User: One arginine stands out among the leucines and aromatic rings of this helical site. What protein is it in, and what is the starting binder?

Model: The target is a bacterial type I restriction modification DNA specificity domain-containing protein, and the binder is a 69-residue helical minibinder. All structures and binding outcomes here are computed predictions, not experimental measurements.

Target: MEIQEAIVEILDKFTNLEAELEAELEARTLQYEYYRDSLFEALDCPRVPLGSFARLVRGSGMPKTDFSESGVGAIHYGQIYTKFGTATAEVIAHVPEEKAKKLAVVNPGDVIVANTSENLEDVCKAVAWVGESDIVTGGHATVIKAPEQNAKFISYYMATGQFNKDKRRHAFGTKVIDVAPKNLAKIEFPLPPLEEQQRIVDILDRFDALTTSLSEGLPAELAARRSQYEYYRDQLLTFPRKGENQ

Starting binder: MSMEERLERAAEAILKAMEDALELFKNSNDPFERKMLESEINFYKKLGEKYGVPEEEIREVMEELEKNK

Here is the predicted structure of the unmutated complex.
Amino acid sequence: MEIQEAIVEILDKFTNLEAELEAELEARTLQYEYYRDSLFEALDCPRVPLGSFARLVRGSGMPKTDFSESGVGAIHYGQIYTKFGTATAEVIAHVPEEKAKKLAVVNPGDVIVANTSENLEDVCKAVAWVGESDIVTGGHATVIKAPEQNAKFISYYMATGQFNKDKRRHAFGTKVIDVAPKNLAKIEFPLPPLEEQQRIVDILDRFDALTTSLSEGLPAELAARRSQYEYYRDQLLTFPRKGENQ
Amino acid sequence: MSMEERLERAAEAILKAMEDALELFKNSNDPFERKMLESEINFYKKLGEKYGVPEEEIREVMEELEKNK
Repeated sequence: MEIQEAIVEILDKFTNLEAELEAELEARTLQYEYYRDSLFEALDCPRVPLGSFARLVRGSGMPKTDFSESGVGAIHYGQIYTKFGTATAEVIAHVPEEKAKKLAVVNPGDVIVANTSENLEDVCKAVAWVGESDIVTGGHATVIKAPEQNAKFISYYMATGQFNKDKRRHAFGTKVIDVAPKNLAKIEFPLPPLEEQQRIVDILDRFDALTTSLSEGLPAELAARRSQYEYYRDQLLTFPRKGENQ
Repeated sequence: MSMEERLERAAEAILKAMEDALELFKNSNDPFERKMLESEINFYKKLGEKYGVPEEEIREVMEELEKNK
């Protein structure tokens, strides 16, 4: 009884800390988004259609059955939603070289856009390819080729509130939402000089690096305490039963 | 690892994040970046207070922040 009461009190403290941490992390995310969007809003530069400075290449094919242990690196559109942030230098999938010949090529400095989604809020999530070699992508993805611009700048802008607002006028469908390359090309981007693009990228990269490690570390520490909490809770609620106590 | 050891690691991670953010602030000349980092340091201060970062350590970071504004 006394030990069980002490354990419950400890577990309740951790439950409260977890809820408070989640609320603080959420509030911090909103602050980050505000400052990120403010960086772009403060730019004094032309706003031009994406298609005026980039070539857009729609991918096709590449079902998951094409994946292999080795070969040409590949990014599947579903991974853009679930596995990658604003940029990546690494892939988690490959396809055989013979299959890659038929797929859209992603060069270093290109941006891959997942242009199909089940919800409007997520459609056109982007990842800049900053690896050293060519990779490929498949259907439901569009490759933005803007070799004179910073790929990470493009990808960061596509995460802003302004881009998300603008994309709504170019998204079509109800259950499966699509932004075709011809419509994506019409969305206006701020196009400052490369030096300003790099300044914004550097600021946001430093911020992402600072906070990603903490966010992953703190949730992992809470997850570990949560597993421990669940274990003790189960031990308390699973009292020895007759014939089962061993 | 004990729950106390896990909480100590969390407090250490928070203090490390505060100190790293302060160093970035001190090395930045960009007004927007400095505002973002100040906001981040204040967030870590609140978090550190909840997770048992020593008040003296928090105060030292905040005093250094003010000194470099």

That arginine is the target's Arg28. Each round mutates the binder and compares the result with the baseline, the best design so far.

User: What does arginine 6 to glycine do in helix 1?

Model: It scores far below the baseline. Arg6 rests against target Arg225, and the mutant has no reliable pose. Glycine removes that side chain and may also loosen the helix.

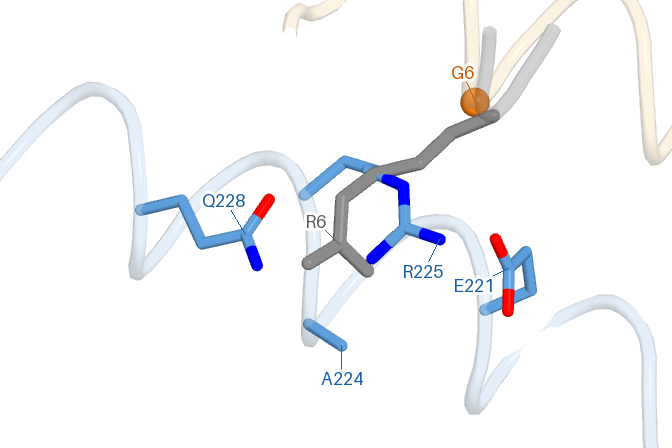
Arginine 6 to glycine near target Arg225 and Gln228, with the old side chain gray, the new orange and target residues blue. The close-ups each come from a single predicted structure, whose polar contacts are dashed; only those that persist from model to model count as bonds in the text.

User: How about glutamate 12 to arginine, alanine 13 to isoleucine and glutamate 40 to phenylalanine?

Model: The calculation strongly disfavors the set. Position 12 stays off the interface, while Ile13 reaches target Leu214, Gly217 and Leu218. Phe40, in helix 2, keeps contact with target Arg28 and Phe207 but cannot form glutamate's salt bridge to that arginine. No single mutation can be blamed.

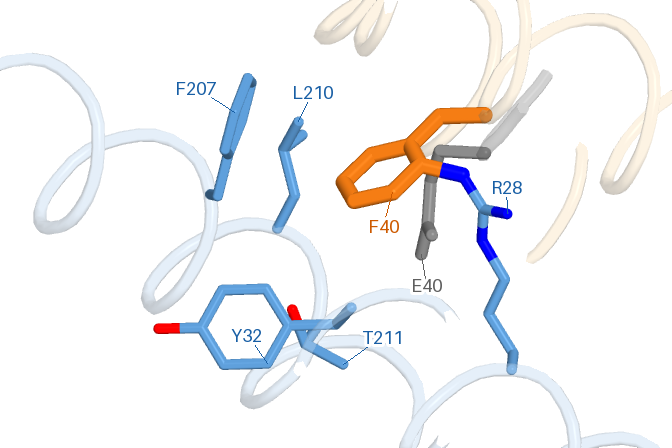
Glutamate 40 to phenylalanine beside target Arg28, Phe207 and Leu210.

User: And aspartate 20 to tyrosine, tyrosine 44 to methionine and leucine 47 to serine?

Model: These underperform badly in silico, leaving the pose uncertain. Originally Asp20 grazes target Leu210, Tyr44 meets Leu214 and Leu47 meets Leu21. Serine may give up useful nonpolar contact, but the effects cannot be separated.

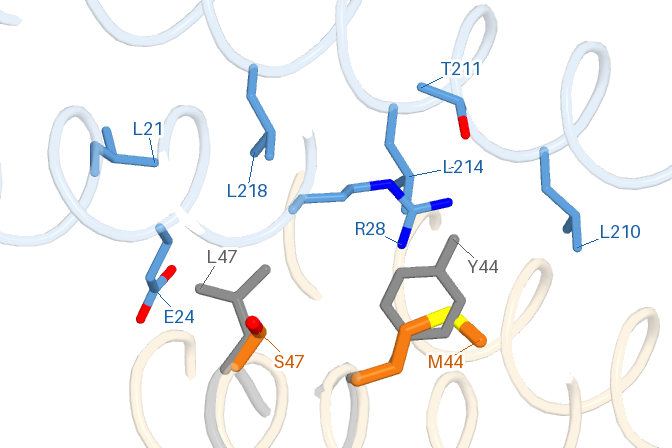
Tyrosine 44 to methionine and leucine 47 to serine near target Leu21 and Leu214.

User: What follows from alanine 17 to arginine?

Model: The mutant scores far below the baseline, with no dependable placement. Ala17 lies against target Leu214, where a long, charged side chain probably fits poorly.

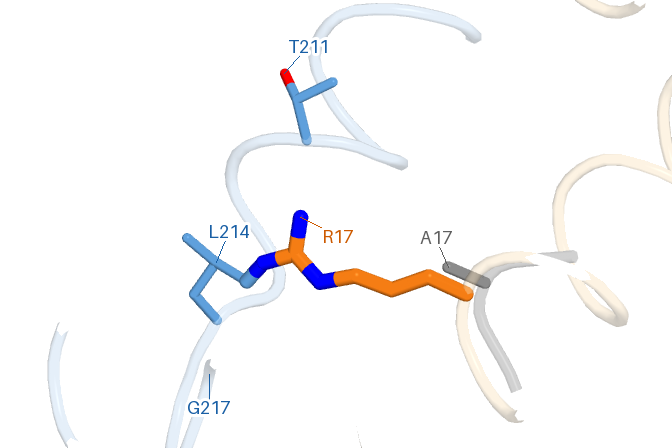
Alanine 17 to arginine by target Thr211, Leu214 and Gly217.

User: And tyrosine 44 to leucine?

Model: It outperforms the baseline in silico and replaces it. Leu44 only brushes target Leu214, but binder Leu24 now meets target Arg206, and binder Tyr51 gains a hydrogen bond to the backbone of target Leu21. The smaller side chain may let the helices settle differently.

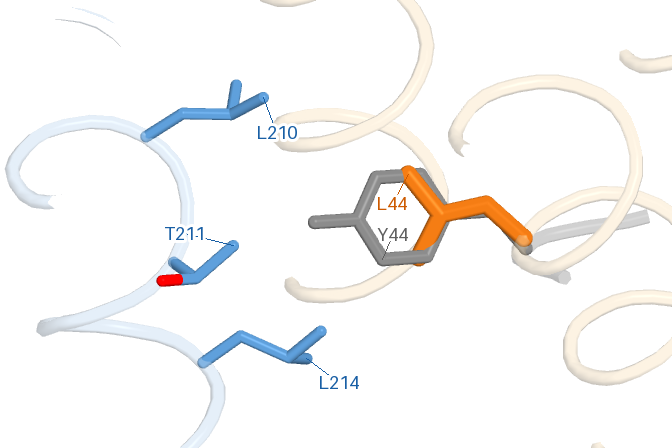
Tyrosine 44 to leucine near target Leu210, Thr211 and Leu214.

User: What about arginine 6 to tyrosine, phenylalanine 43 to leucine and lysine 50 to glutamate?

Model: Together they are heavily disfavored by the calculation. Position 6 trades its current hydrogen bond with target Gln228 for contact with Glu221, Leu222 and Arg225. Position 43 leaves target Glu24 for Ala27 and Gln31, keeping Arg28. Position 50 loses its salt bridge to target Glu24 and puts a negative charge near Glu20. Repulsion is plausible, though untested alone.

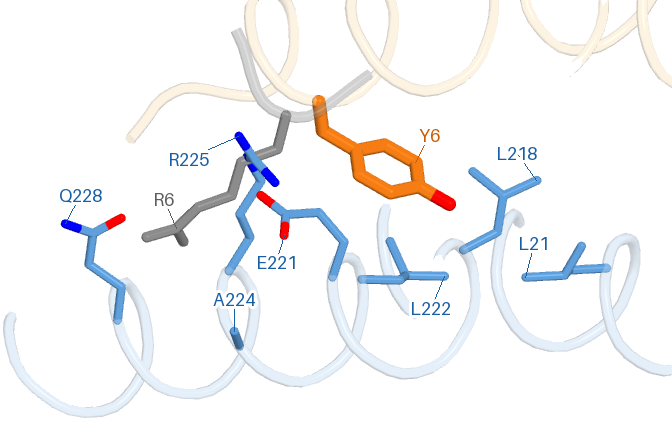
Arginine 6 to tyrosine among target Glu221, Leu222, Arg225 and Gln228.

User: How do arginine 6 to phenylalanine, aspartate 20 to leucine and glutamate 40 to arginine fare?

Model: They score far below the baseline, and no trustworthy pose emerges. Phenylalanine cannot make Arg6's hydrogen bond, and Arg40 would bring positive charge toward target Arg28. Either could contribute, as could the change at 20, beside target Leu210.

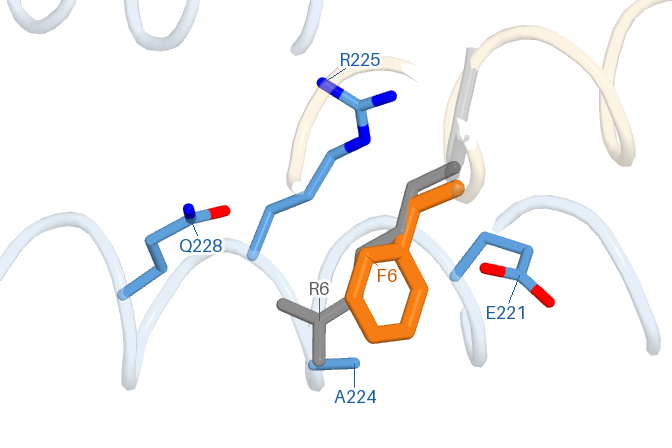
Arginine 6 to phenylalanine, overlaid on the earlier pose, near target Ala224 and Gln228.

User: What does lysine 46 to tyrosine do in helix 2?

Model: The calculation favors it, making it the new baseline. Lys46 hardly reaches target Glu24, whereas tyrosine lies against it and forms a hydrogen bond. That likely outweighs binder Met3 losing contact with target Ile10.

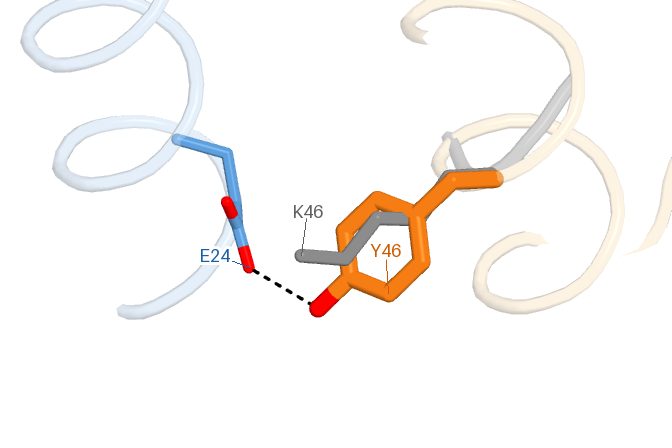
Lysine 46 to tyrosine beside target Glu24.

User: And glutamate 40 to glutamine?

Model: It underperforms sharply in silico. Contact with target Phe207 remains, but the salt bridge to Arg28 becomes a hydrogen bond. In this baseline, the charge appears to matter.

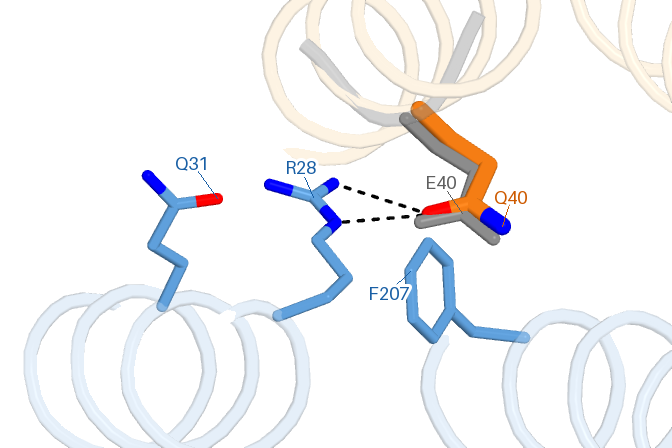
Glutamate 40 to glutamine near target Arg28, Gln31 and Phe207.

User: What about alanine 21 to phenylalanine?

Model: That scores far below the baseline, without a credible pose. Ala21 just skims target Leu210, and there may be no room for a ring.

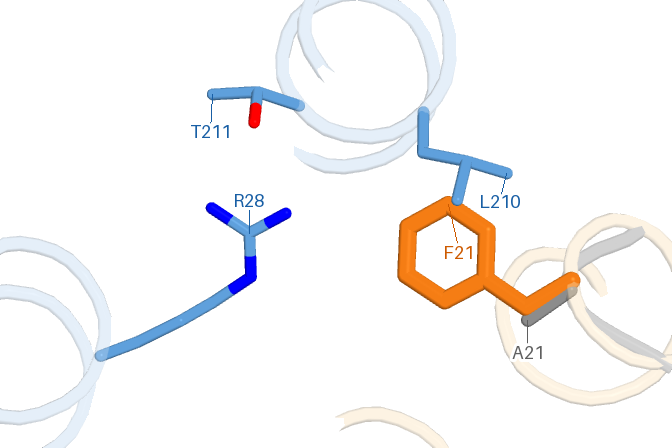
Alanine 21 to phenylalanine, overlaid on the earlier pose, near target Leu210 and Thr211.

User: And asparagine 68 to serine, in helix 3?

Model: It scores about level with the baseline, which stays. Neither side chain makes lasting contact with the target.

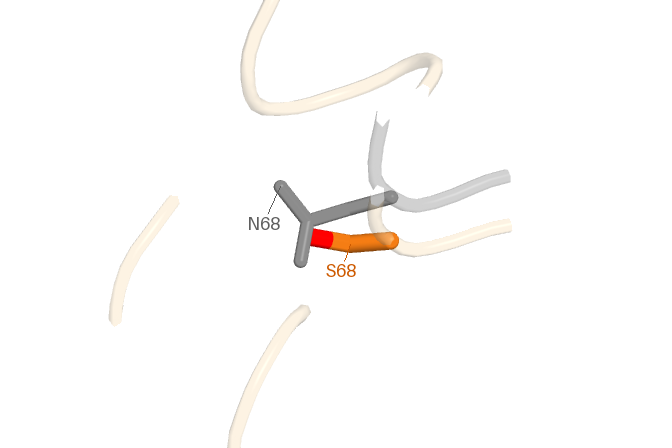
Asparagine 68 to serine, with no target residue close enough to draw.

User: How does glutamate 33 to tyrosine fare?

Model: The calculation strongly disfavors it and finds no convincing pose. Glu33, in helix 2, leans on target Ile203 and forms a salt bridge with Arg206. Tyrosine removes the charge and adds bulk.

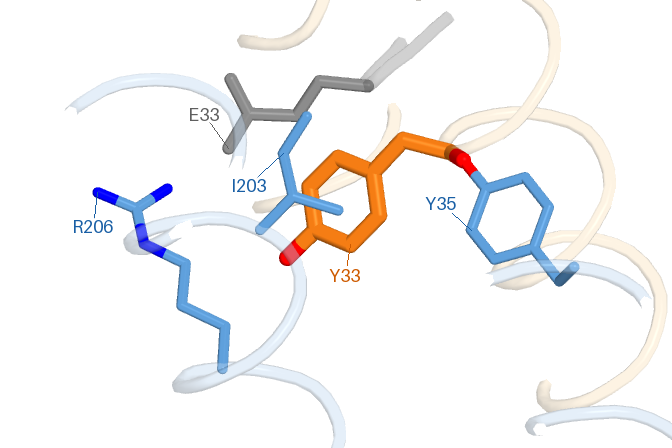
Glutamate 33 to tyrosine by target Tyr35, Ile203 and Arg206.

User: And glutamate 33 to glutamine?

Model: It too scores far below the baseline, with an unreliable pose. Glutamine is nearly glutamate's size, so the lost charge is the likelier explanation for both mutants.

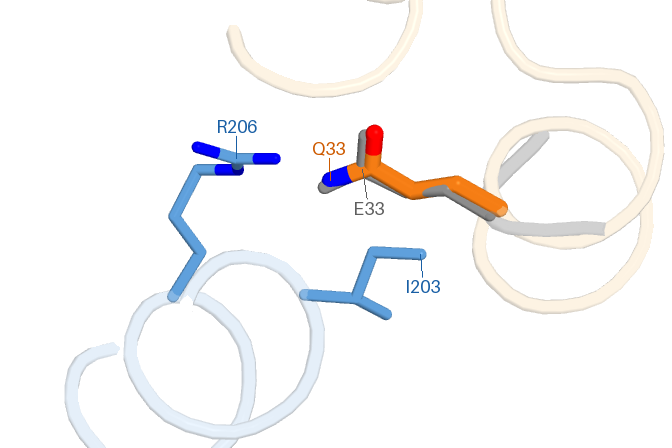
Glutamate 33 to glutamine, overlaid on the earlier pose, near target Ile203 and Arg206.

User: What does alanine 13 to glutamate do?

Model: It underperforms by a wide margin in silico. Ala13 grazes target Leu214 and Gly217, while Glu13 grazes only Leu214. So small a contact change does not explain the drop.

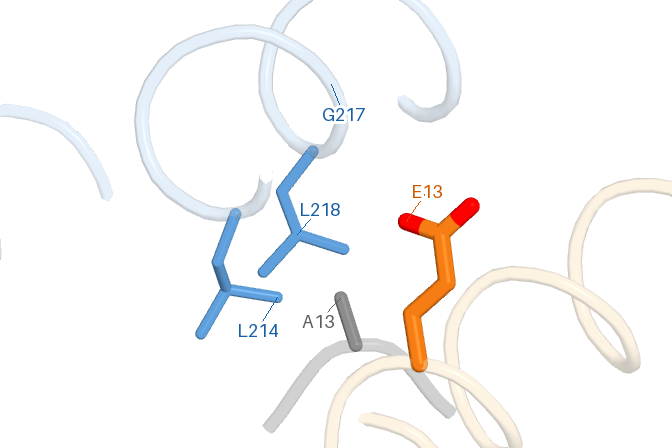
Alanine 13 to glutamate near target Leu214, Gly217 and Leu218.

User: What about alanine 17 to serine, phenylalanine 32 to isoleucine and glutamate 40 to glutamine?

Model: This combination scores above the baseline and takes its place. Ser17 sits more closely against target Leu214, and Ile32 extends contact from target Leu39 to Tyr35 and Ser38. Gln40 keeps target Phe207 but leaves Arg28, which now hydrogen-bonds to binder Ser39. Binder Tyr46 and Lys50 lose their hydrogen bond and salt bridge to target Glu24. Gln40 is disfavored alone, so its partners may compensate, but neither is tested separately.

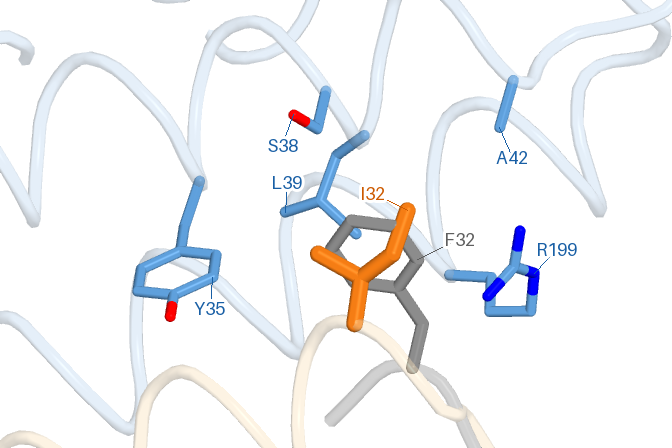
Phenylalanine 32 to isoleucine beside target Tyr35, Ser38 and Leu39.

User: Which design is best overall?

Model: This last one, which scores far above the start and has a confidently predicted interface. It carries Ser17, Ile32, Gln40, Leu44 and Tyr46.

Final binder: MSMEERLERAAEAILKSMEDALELFKNSNDPIERKMLESQINFLKYLGEKYGVPEEEIREVMEELEKNK

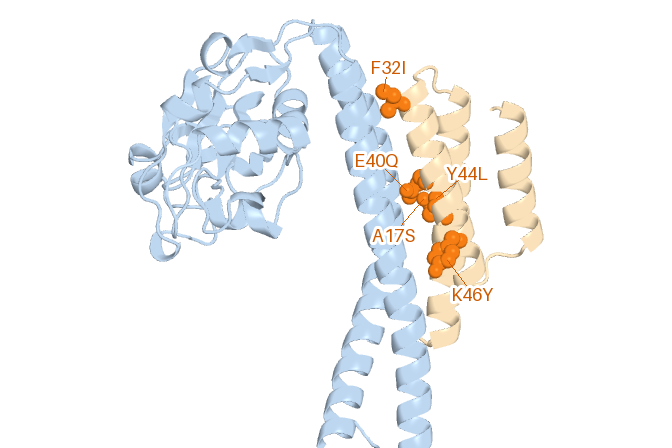
The final complex, with the target pale blue, the binder pale orange and changed side chains as orange spheres.

User: So what does this target want from a binder?

Model: The predictions favor small side chains at binder positions 17 and 21, facing target Leu214 and Leu210, and glutamate at 33 against target Arg206. Nearby, binder Asp30 pairs with target Arg199. Binder Ile32 and Met36 supply nonpolar contact around target Tyr35, while binder Phe43 and Ser39 engage target Arg28. Leucine is preferred to tyrosine at 44, and tyrosine to lysine at 46. Binder Lys50 suits the acidic patch, ending up paired with target Glu20.

The predictions disfavor glycine at 6, glutamate at 13, arginine at 17, phenylalanine at 21 and neutral replacements at 33. Position 40 depends on context: glutamine is favored only alongside the mutations at 17 and 32.